# Recognition of a helix and strand surface on a YCII-related protein

A surface that mixes hydrocarbon side chains with charged groups and exposed backbone poses a double problem. A partner has to cover the nonpolar parts while compensating the polar ones for the water they lose. The YCII-related domain-containing protein from Aspergillus presents such a surface, formed mainly by a helix and neighbouring strands, and its partner here is a helical minibinder of 70 residues. All structures and changes in binding are computed, not measured.

Target sequence: MSFLRLSTRALPAHLLPRQHIARRTIATASKKEWLCIIPDTPSGPELRKKFRPTHMEGVGPLVQAGKLVAGGAMLATHPEEGKDLAFKGSMLVYTAETMGEVHELITSDIYAKSGVWDLGKALVVPYLSAVREPLKKE

Starting binder: NNITEEELQAKTQEVLDLGKEVLKGGYPKEEFFRILEAKMKALGIPLDKGFGVFVRLDKLFDAYMKAKNQ

Predicted complex (target, then binder):
């Protein structure tokens, strides 16, 4: 658990003590974005039932560090009340300086390790975000 | 950017062949990838085509380490 939180608006990285260990746990996010479209393996939709809690535990720290700036499940059909979700993959936007760093972020995920994701079919490309608005709520 | 599929496959094979030699050096996986990413860049493999090469390199590394540890 991180007790030192870097606010994107109130606490720039240069205000953190240089000698404190918190510097090592608060990595500066890259300004380069990577669009990742990662299809599921044939077993992936079923395996998601087992591994989603672990996957979501891994997401939080990446979001906190600014390394994951968008993500979600790709579906064959839109959600319908009373029906299971028709998973087909994941969409993610990571921040990283290099393709090798993106590869490490992807392969560190339990979905890569457990076989939910079909990495051989992934699309991973440099990306320039133009619009990123949350879905509106009342 | 305008490389043919044959050219991409040939360049990918050069990276994999170098990977087999680099494995003999006993580098950690992070350094292995850093060396081979530099080779991919030098060969002009398009950045949007690079992830598949990393997937193959990862498998190559893991297979080598498994065989070496037996």
């Amino acid at each position: 658990m991180s007790f030192l939180r870097l606010s994107t608006r109130a606490l720039p990285a240069h205000l953190l003590p240089r000698q404190h260990i918190a510097r090592r746990t608060i990595a500066t996010a890259s300004k380069k974005e990577w669009l990742c479209i990662i299809p599921d393996t044939p077993s992936g939709p079923e395996l998601r039932k087992k591994f989603r809690p672990t996957h979501m535990e891994g997401v939080g720290p990446l979001v906190q560090a600014g390394k994951l700036v968008a993500g979600g499940a790709m579906l064959a059909t839109h959600p319908e009340e009373g029906k299971d979700l028709a998973f087909k993959g994941s969409m993610l936007v990571y921040t990283a300086e290099t393709m090798g760093e993106v590869h490490e972020l992807i392969t560190s995920d339990i979905y890569a390790k457990s076989g939910v994701w079909d990495l051989g079919k992934a699309l991973v490309v440099p990306y320039l975000s133009a619009v990123r608005e949350p879905l509106k709520k009342e | 950017n305008n490389i043919t599929e044959e050219e991409l496959q040939a360049k990918t094979q050069e990276v994999l062949d170098l990977g087999k030699e680099v494995l003999k050096g006993g580098y950690p996986k992070e350094e292995f990838f850093r060396i081979l990413e530099a080779k991919m860049k030098a060969l002009g493999i398009p950045l949007d085509k690079g992830f598949g090469v990393f997937v193959r390199l990862d498998k190559l590394f893991d297979a080598y380490m498994k065989a070496k540890n037996q």

The binder meets the target with its second and third helices. Each step compares a variant with the reference, the best design up to that point, which is initially the starting binder.

## The target helix from Met99 to His103

Provided E37S is the only mutation, the binder's hold on the target is predicted to stay about the same. Glu37, in the binder's second helix, hydrogen bonds to the backbone of target Met99 and Gly100, at the start of a helix, where a carboxylate is generally well suited. The shorter serine makes no lasting contact, so these bonds seem to bring little net gain in this setting. The reference keeps Glu37.

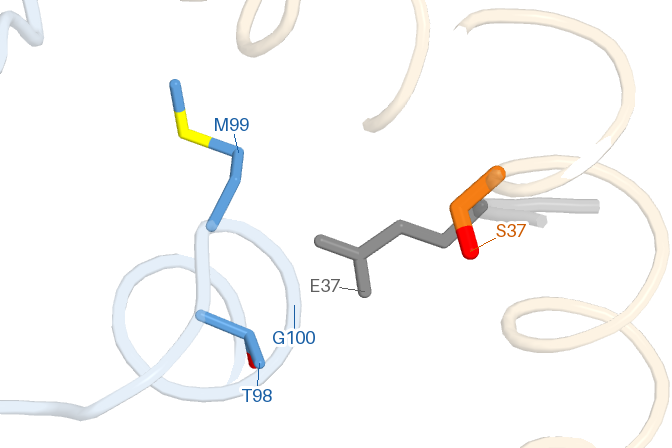
E37S beside target Thr98, Met99 and Gly100, with the old side chain gray, the new one orange and target residues blue. Dashes in these pictures mark polar contacts in a single prediction; some don't hold up in repeat predictions, and the text doesn't count them.

The next mutation, F54N, probably leaves the binder binding far less tightly, according to the prediction. Phe54, in the third helix, lies against target Met99, Gly100 and His103, whereas the asparagine variant cannot be placed reliably on the target. A small amide is presumably a poor substitute for a broad nonpolar ring.

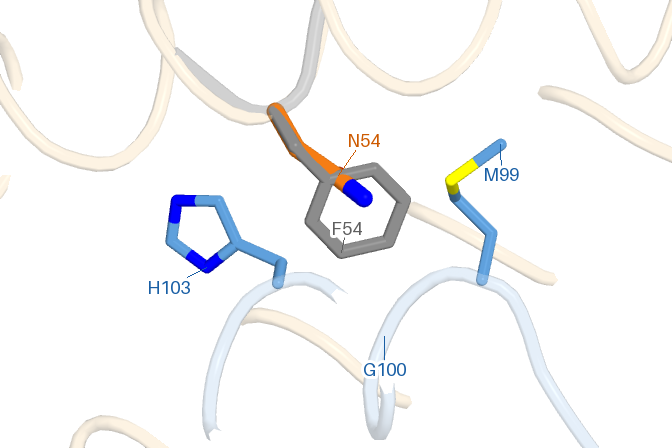
F54N laid onto the earlier complex, with target Met99, Gly100 and His103.

Engagement of the target by the variant with E37Q and V55N is predicted to persist essentially unchanged. Gln37 gives up the backbone bonds and rests against target Thr98. In the third helix, Asn55 replaces valine's nonpolar contact with target Leu119 by hydrogen bonds to that residue's backbone and to target His103. Gain may offset loss, and neither mutation is kept.

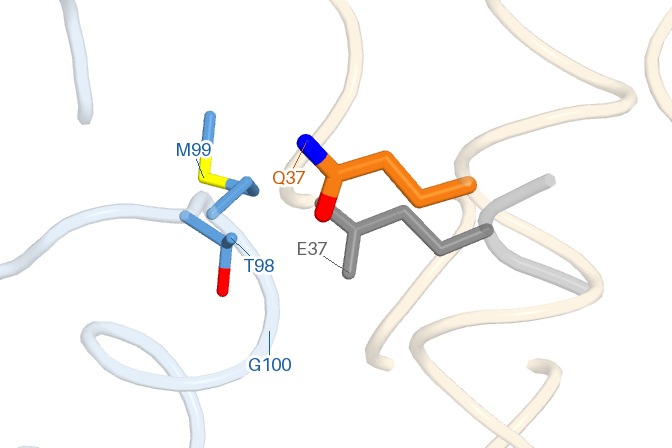
E37Q with target Thr98, Met99 and Gly100.

With E37R and D58L together, the computed affinity trails that of the reference by a wide margin. The variant has no dependable bound arrangement. Arginine reverses the charge facing the start of the target helix, and leucine removes a third-helix carboxylate lying against target His103. Either could be responsible.

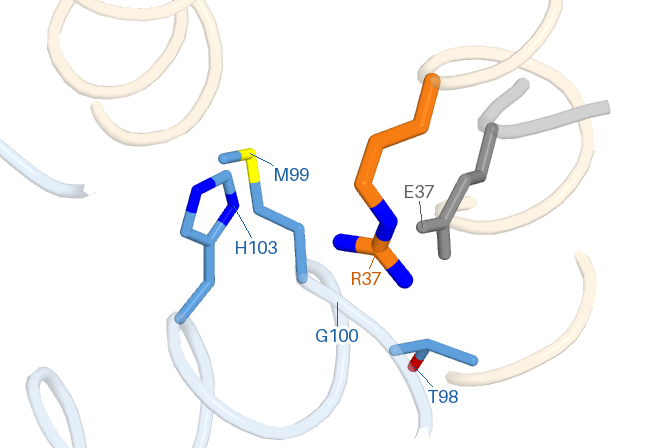
E37R with target Thr98, Met99, Gly100 and His103.

Carrying F54V, the modelled complex appears far less stable than the reference. Valine still meets target Met99 and His103 but misses Gly100. Nearby, binder Phe33 shifts from His103 to Gly100, binder Val55 leaves target Leu119, and binder Glu30 approaches the like charge of target Glu101. Nonpolar character alone seems insufficient at position 54.

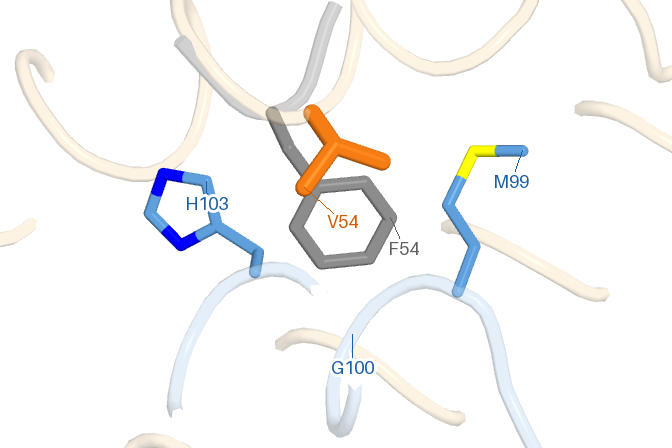
F54V with target Met99, Gly100 and His103.

## The binder's first helix and the rim at target His103 and Glu104

Against the target, the L18Y form is predicted to perform better than the reference, and takes its place. Position 18 lies in the first helix, where neither residue keeps contact with the target. Binder Asp58 gains a hydrogen bond to target His103, which suggests an indirect adjustment, although the contacts do not show how it arises.

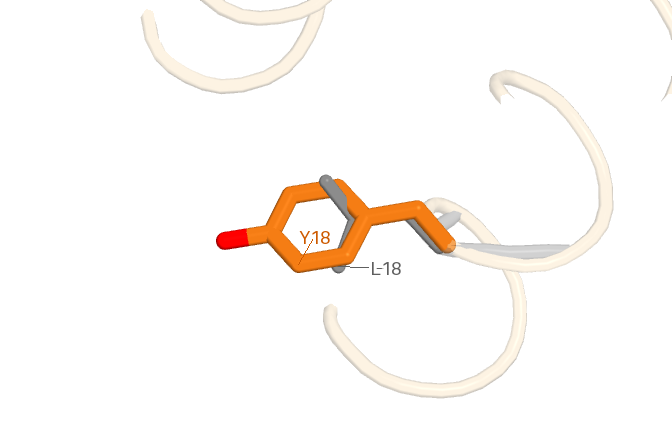
L18Y, with the old binder laid onto the new complex and no target residue near enough to draw.

Once F33S is present, the binder's hold is expected to loosen. Phe33, in the second helix, leans on target His103. Serine loses that contact, and the bond from binder Asp58 to the same histidine also disappears. The small polar side chain probably leaves this edge poorly filled, and Phe33 stays for the next step.

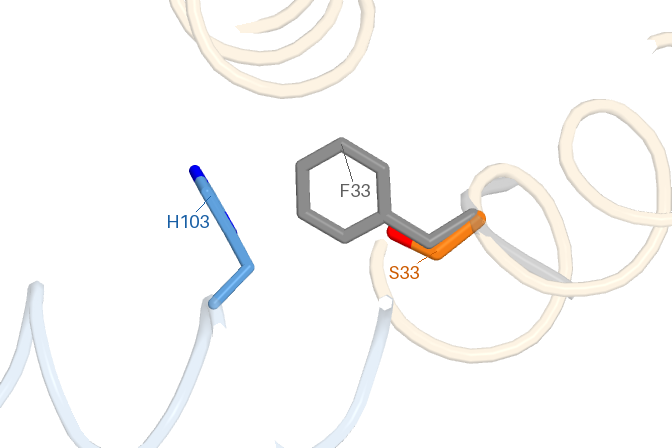
F33S with target His103.

Together, E30K and F33M probably leave the binder binding more tightly, as modelled, and both enter the reference. In the second helix, Glu30 sits near the like charge of target Glu104, whereas Lys30 lies along that residue and forms a salt bridge with it. Met33 only grazes target His103, and binder Asp58 loses its hydrogen bond. Turning repulsion into attraction is a plausible explanation, but the step does not separate the two mutations.

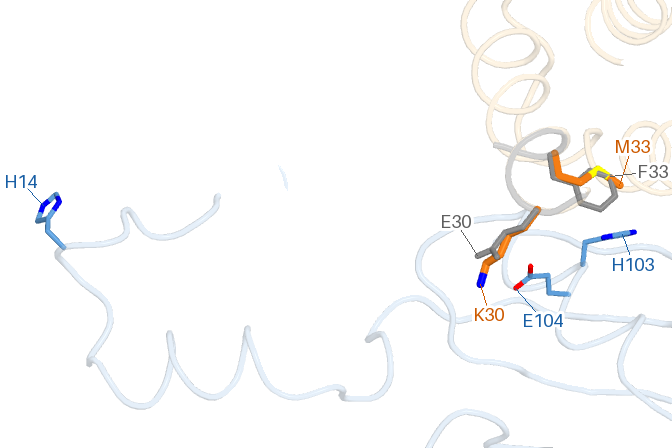
E30K and F33M with target His14, His103 and Glu104.

## The surface around target Trp34 and Met99, and the scaffold behind it

Predicted engagement by the variant with K41N and F54L remains about level, and the reference stands. Position 41, in the second helix, has no lasting target contact in either form. Leu54 retains target Met99 and His103 but not Gly100, while binder Leu47 reaches Met99 and binder Asp58 regains its bond to His103. Valine also misses Gly100, so leucine's greater reach or better fit to a helix may explain why it is tolerated.

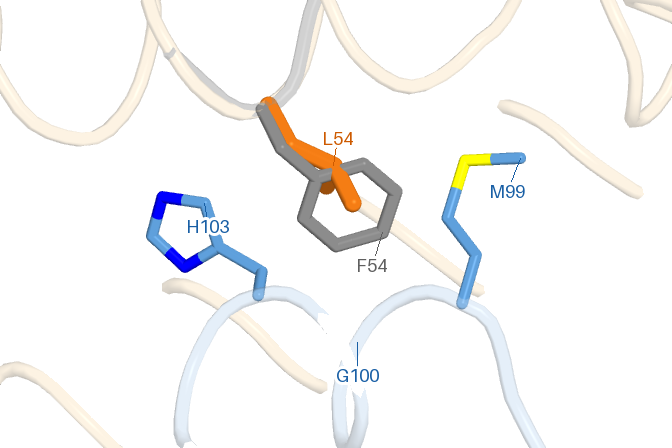
F54L with target Met99, Gly100 and His103.

The affinity conferred by G19A and K24E is computed to roughly equal that of the reference. Both positions are in the first helix and lack steady contact with the target before and after mutation. Neither change is carried forward.

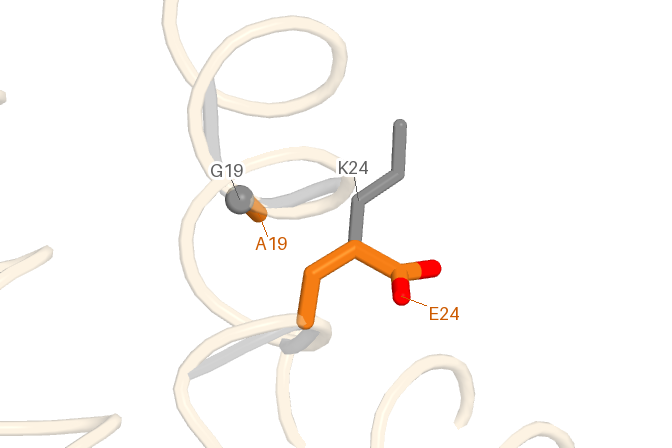
G19A and K24E, with the old binder laid onto the new complex and no target residue within drawing range.

Carrying L47K, the complex appears less stable than the reference in the prediction. Leu47, in the third helix, covers Trp34 and Pro126 on the target's strands. Lysine keeps the proline contact, loses the tryptophan and brings a positive charge near target Lys32. Lost nonpolar contact and added repulsion probably both contribute.

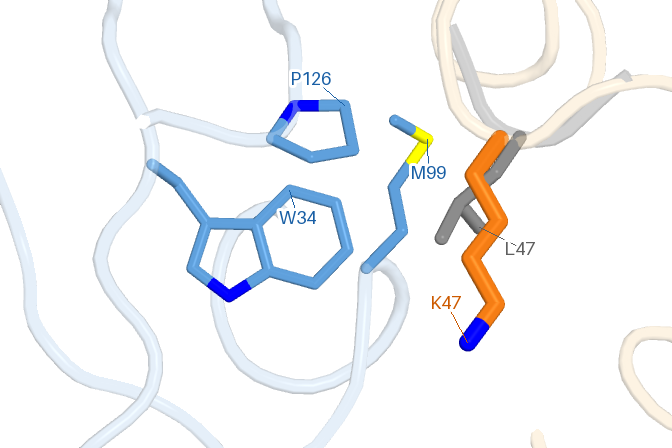
L47K with target Trp34, Met99 and Pro126.

Against the target, the G50Q form is computed to outperform the reference, and the mutation is retained. Gly50, in the third helix, makes no lasting contact, while glutamine brushes target Met99 and the bond from binder Asp58 to target His103 returns. So light a touch may not be the whole cause, since replacing glycine also tends to steady a helix.

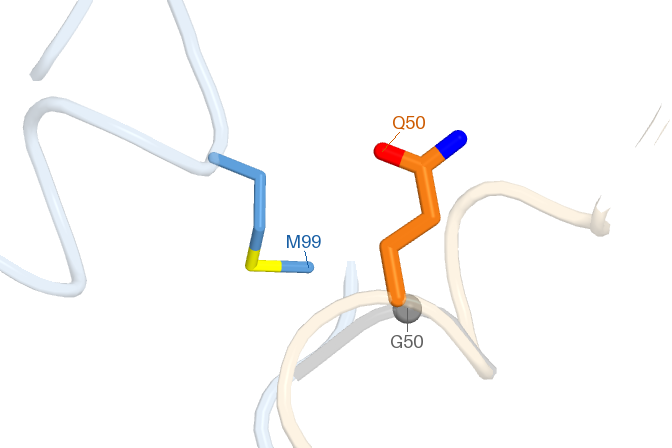
G50Q with target Met99.

## Between the target's helix and strand, and along the margins

When F51L and D58Q are both present, the binder's hold is predicted to loosen greatly. Phe51, in the third helix, nestles among target Met99, His103, Ile106, Ala122 and Val124, and Asp58 bonds to His103. The variant cannot be positioned with confidence. A smaller side chain may underfill the site of Phe51, but the lost carboxylate could share the blame.

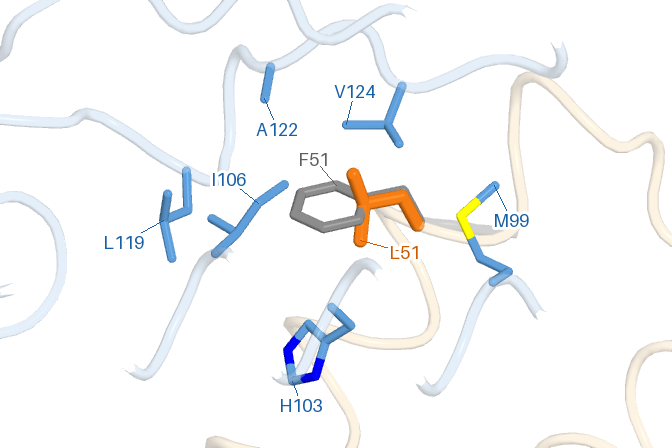
F51L laid onto the earlier complex, with target Met99, His103, Ile106, Leu119, Ala122 and Val124.

On its own, E37Q is expected to leave the binder binding less tightly. The neutral amide merely skims target Thr98, Met99 and Gly100 in place of glutamate's backbone bonds, and binder Asp58 loses its bond to target His103. Since E37S, and E37Q paired with V55N, are tolerated in the starting binder, the value of Glu37 seems to depend on the surrounding sequence.

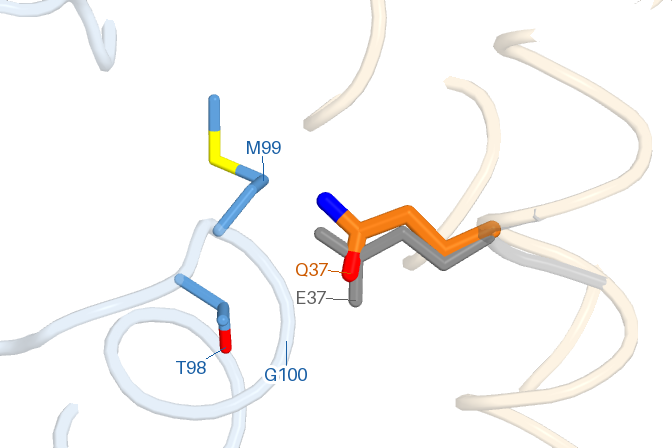
E37Q with target Thr98, Met99 and Gly100, the old binder laid onto the new complex.

Modelled engagement of the target by the D58S variant wanes. Aspartate both rests against target His103 and hydrogen bonds to it, while serine scarcely reaches it. A carboxylate apparently suits this histidine, which agrees with the poor showing of the pairs containing D58L and D58Q.

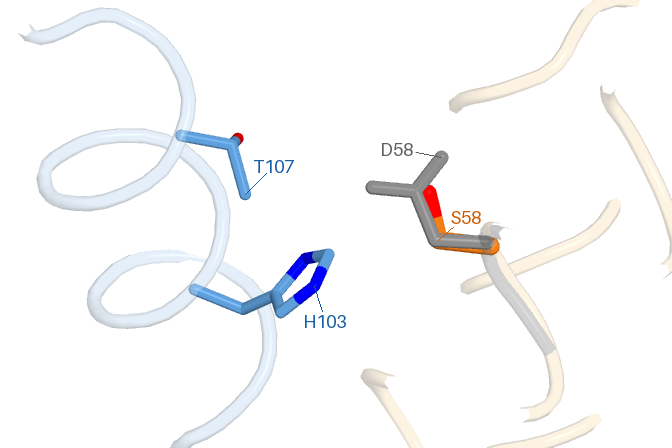
D58S with target His103 and Thr107.

The predicted affinity conferred by F51Q falls far below that of the reference. Glutamine keeps none of the ring's contacts across the target's helix and strand, and the binder settles in a different arrangement. This single mutation supports the view that Phe51 is a nonpolar anchor.

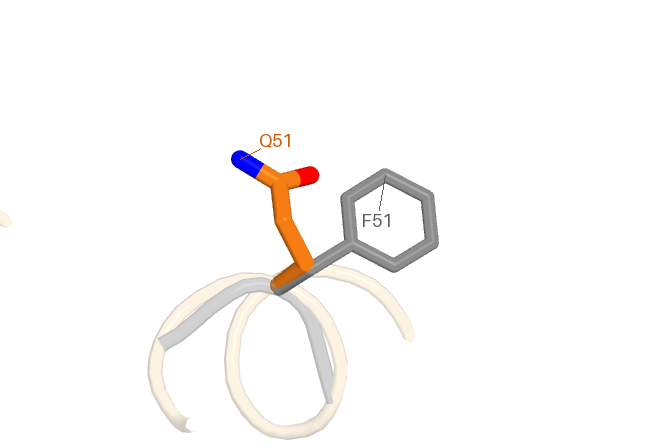
F51Q, with the old binder laid onto the new complex and no target residue close enough to show.

Carrying L47M and D48L, the computed complex appears far less stable than the reference. Met47 keeps target Trp34 and Pro126 and adds Met99, and its neighbour Leu48 touches target Val125 as aspartate does. Binder Asp58 loses its bond to target His103, but the contacts do not account for so large a decline.

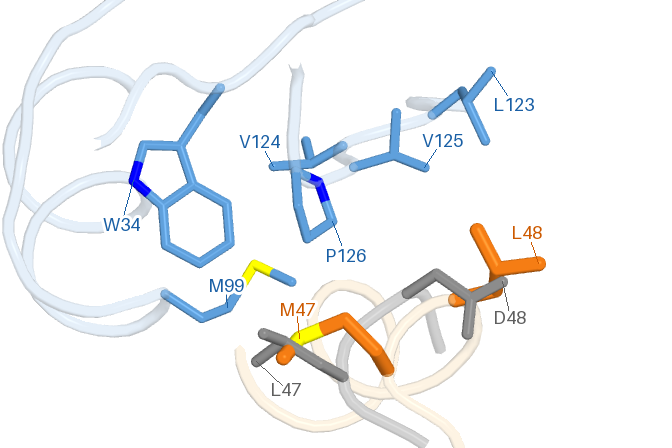
L47M and D48L with target Trp34, Met99 and Leu123 through Pro126.

Against the target, the form with N1Q and F54I is predicted to perform far worse than the reference. Binder position 1 is in a loop and makes no steady target contact either way. Ile54 meets target Met99 and His103 but not Gly100, and the binder loses both the Lys30 salt bridge and the Asp58 hydrogen bond. Isoleucine, like valine and unlike leucine, branches next to the backbone, which may disturb the helix's fit, although N1Q is not tested alone.

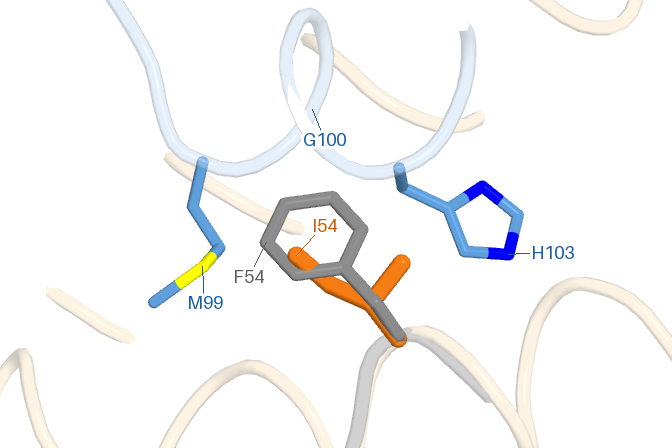
F54I with target Met99, Gly100 and His103, the old binder laid onto the new complex.

## The interface as a whole

The best design of the series carries L18Y, E30K, F33M and G50Q. Its predicted binding is far better than that of the starting binder, and its interface is modelled with confidence.

Final binder: NNITEEELQAKTQEVLDYGKEVLKGGYPKKEFMRILEAKMKALGIPLDKQFGVFVRLDKLFDAYMKAKNQ

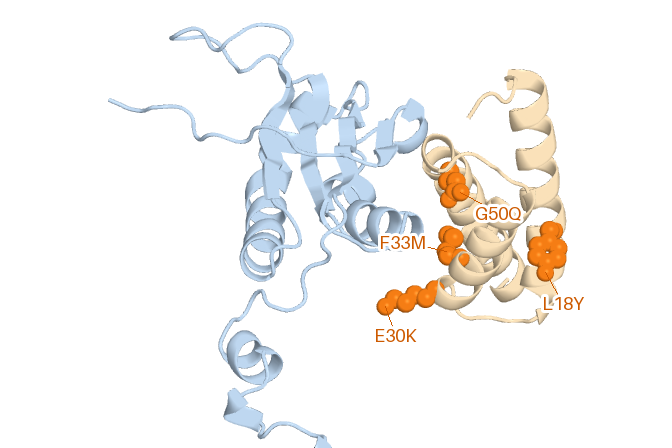
The final complex, with the target pale blue, the binder pale orange and side chains that differ from the start as orange spheres.

The predictions favor a nonpolar centre on the binder's third helix. Phe51 spans the target's helix and strand, Phe54 covers target Met99, Gly100 and His103, and Leu47 meets target Trp34 and Pro126. Binder Asp48 and Val55 flank them, against target Val125 and Leu119. Leucine appears acceptable at position 54, on the evidence of one paired variant.

Around this centre they favor matched polar groups: binder Asp58 at target His103, Lys30 (introduced with Met33) opposite target Glu104 and, in the later sequence, Glu37 at the start of the target helix. Binder Tyr18 and Gln50 help with little or no direct contact. The changes to avoid in the binder, by the same predictions, are polar side chains at 51 or 54, branching next to the backbone at 54, lysine at 47, serine at 33 or 58, and the combination of L47M with D48L.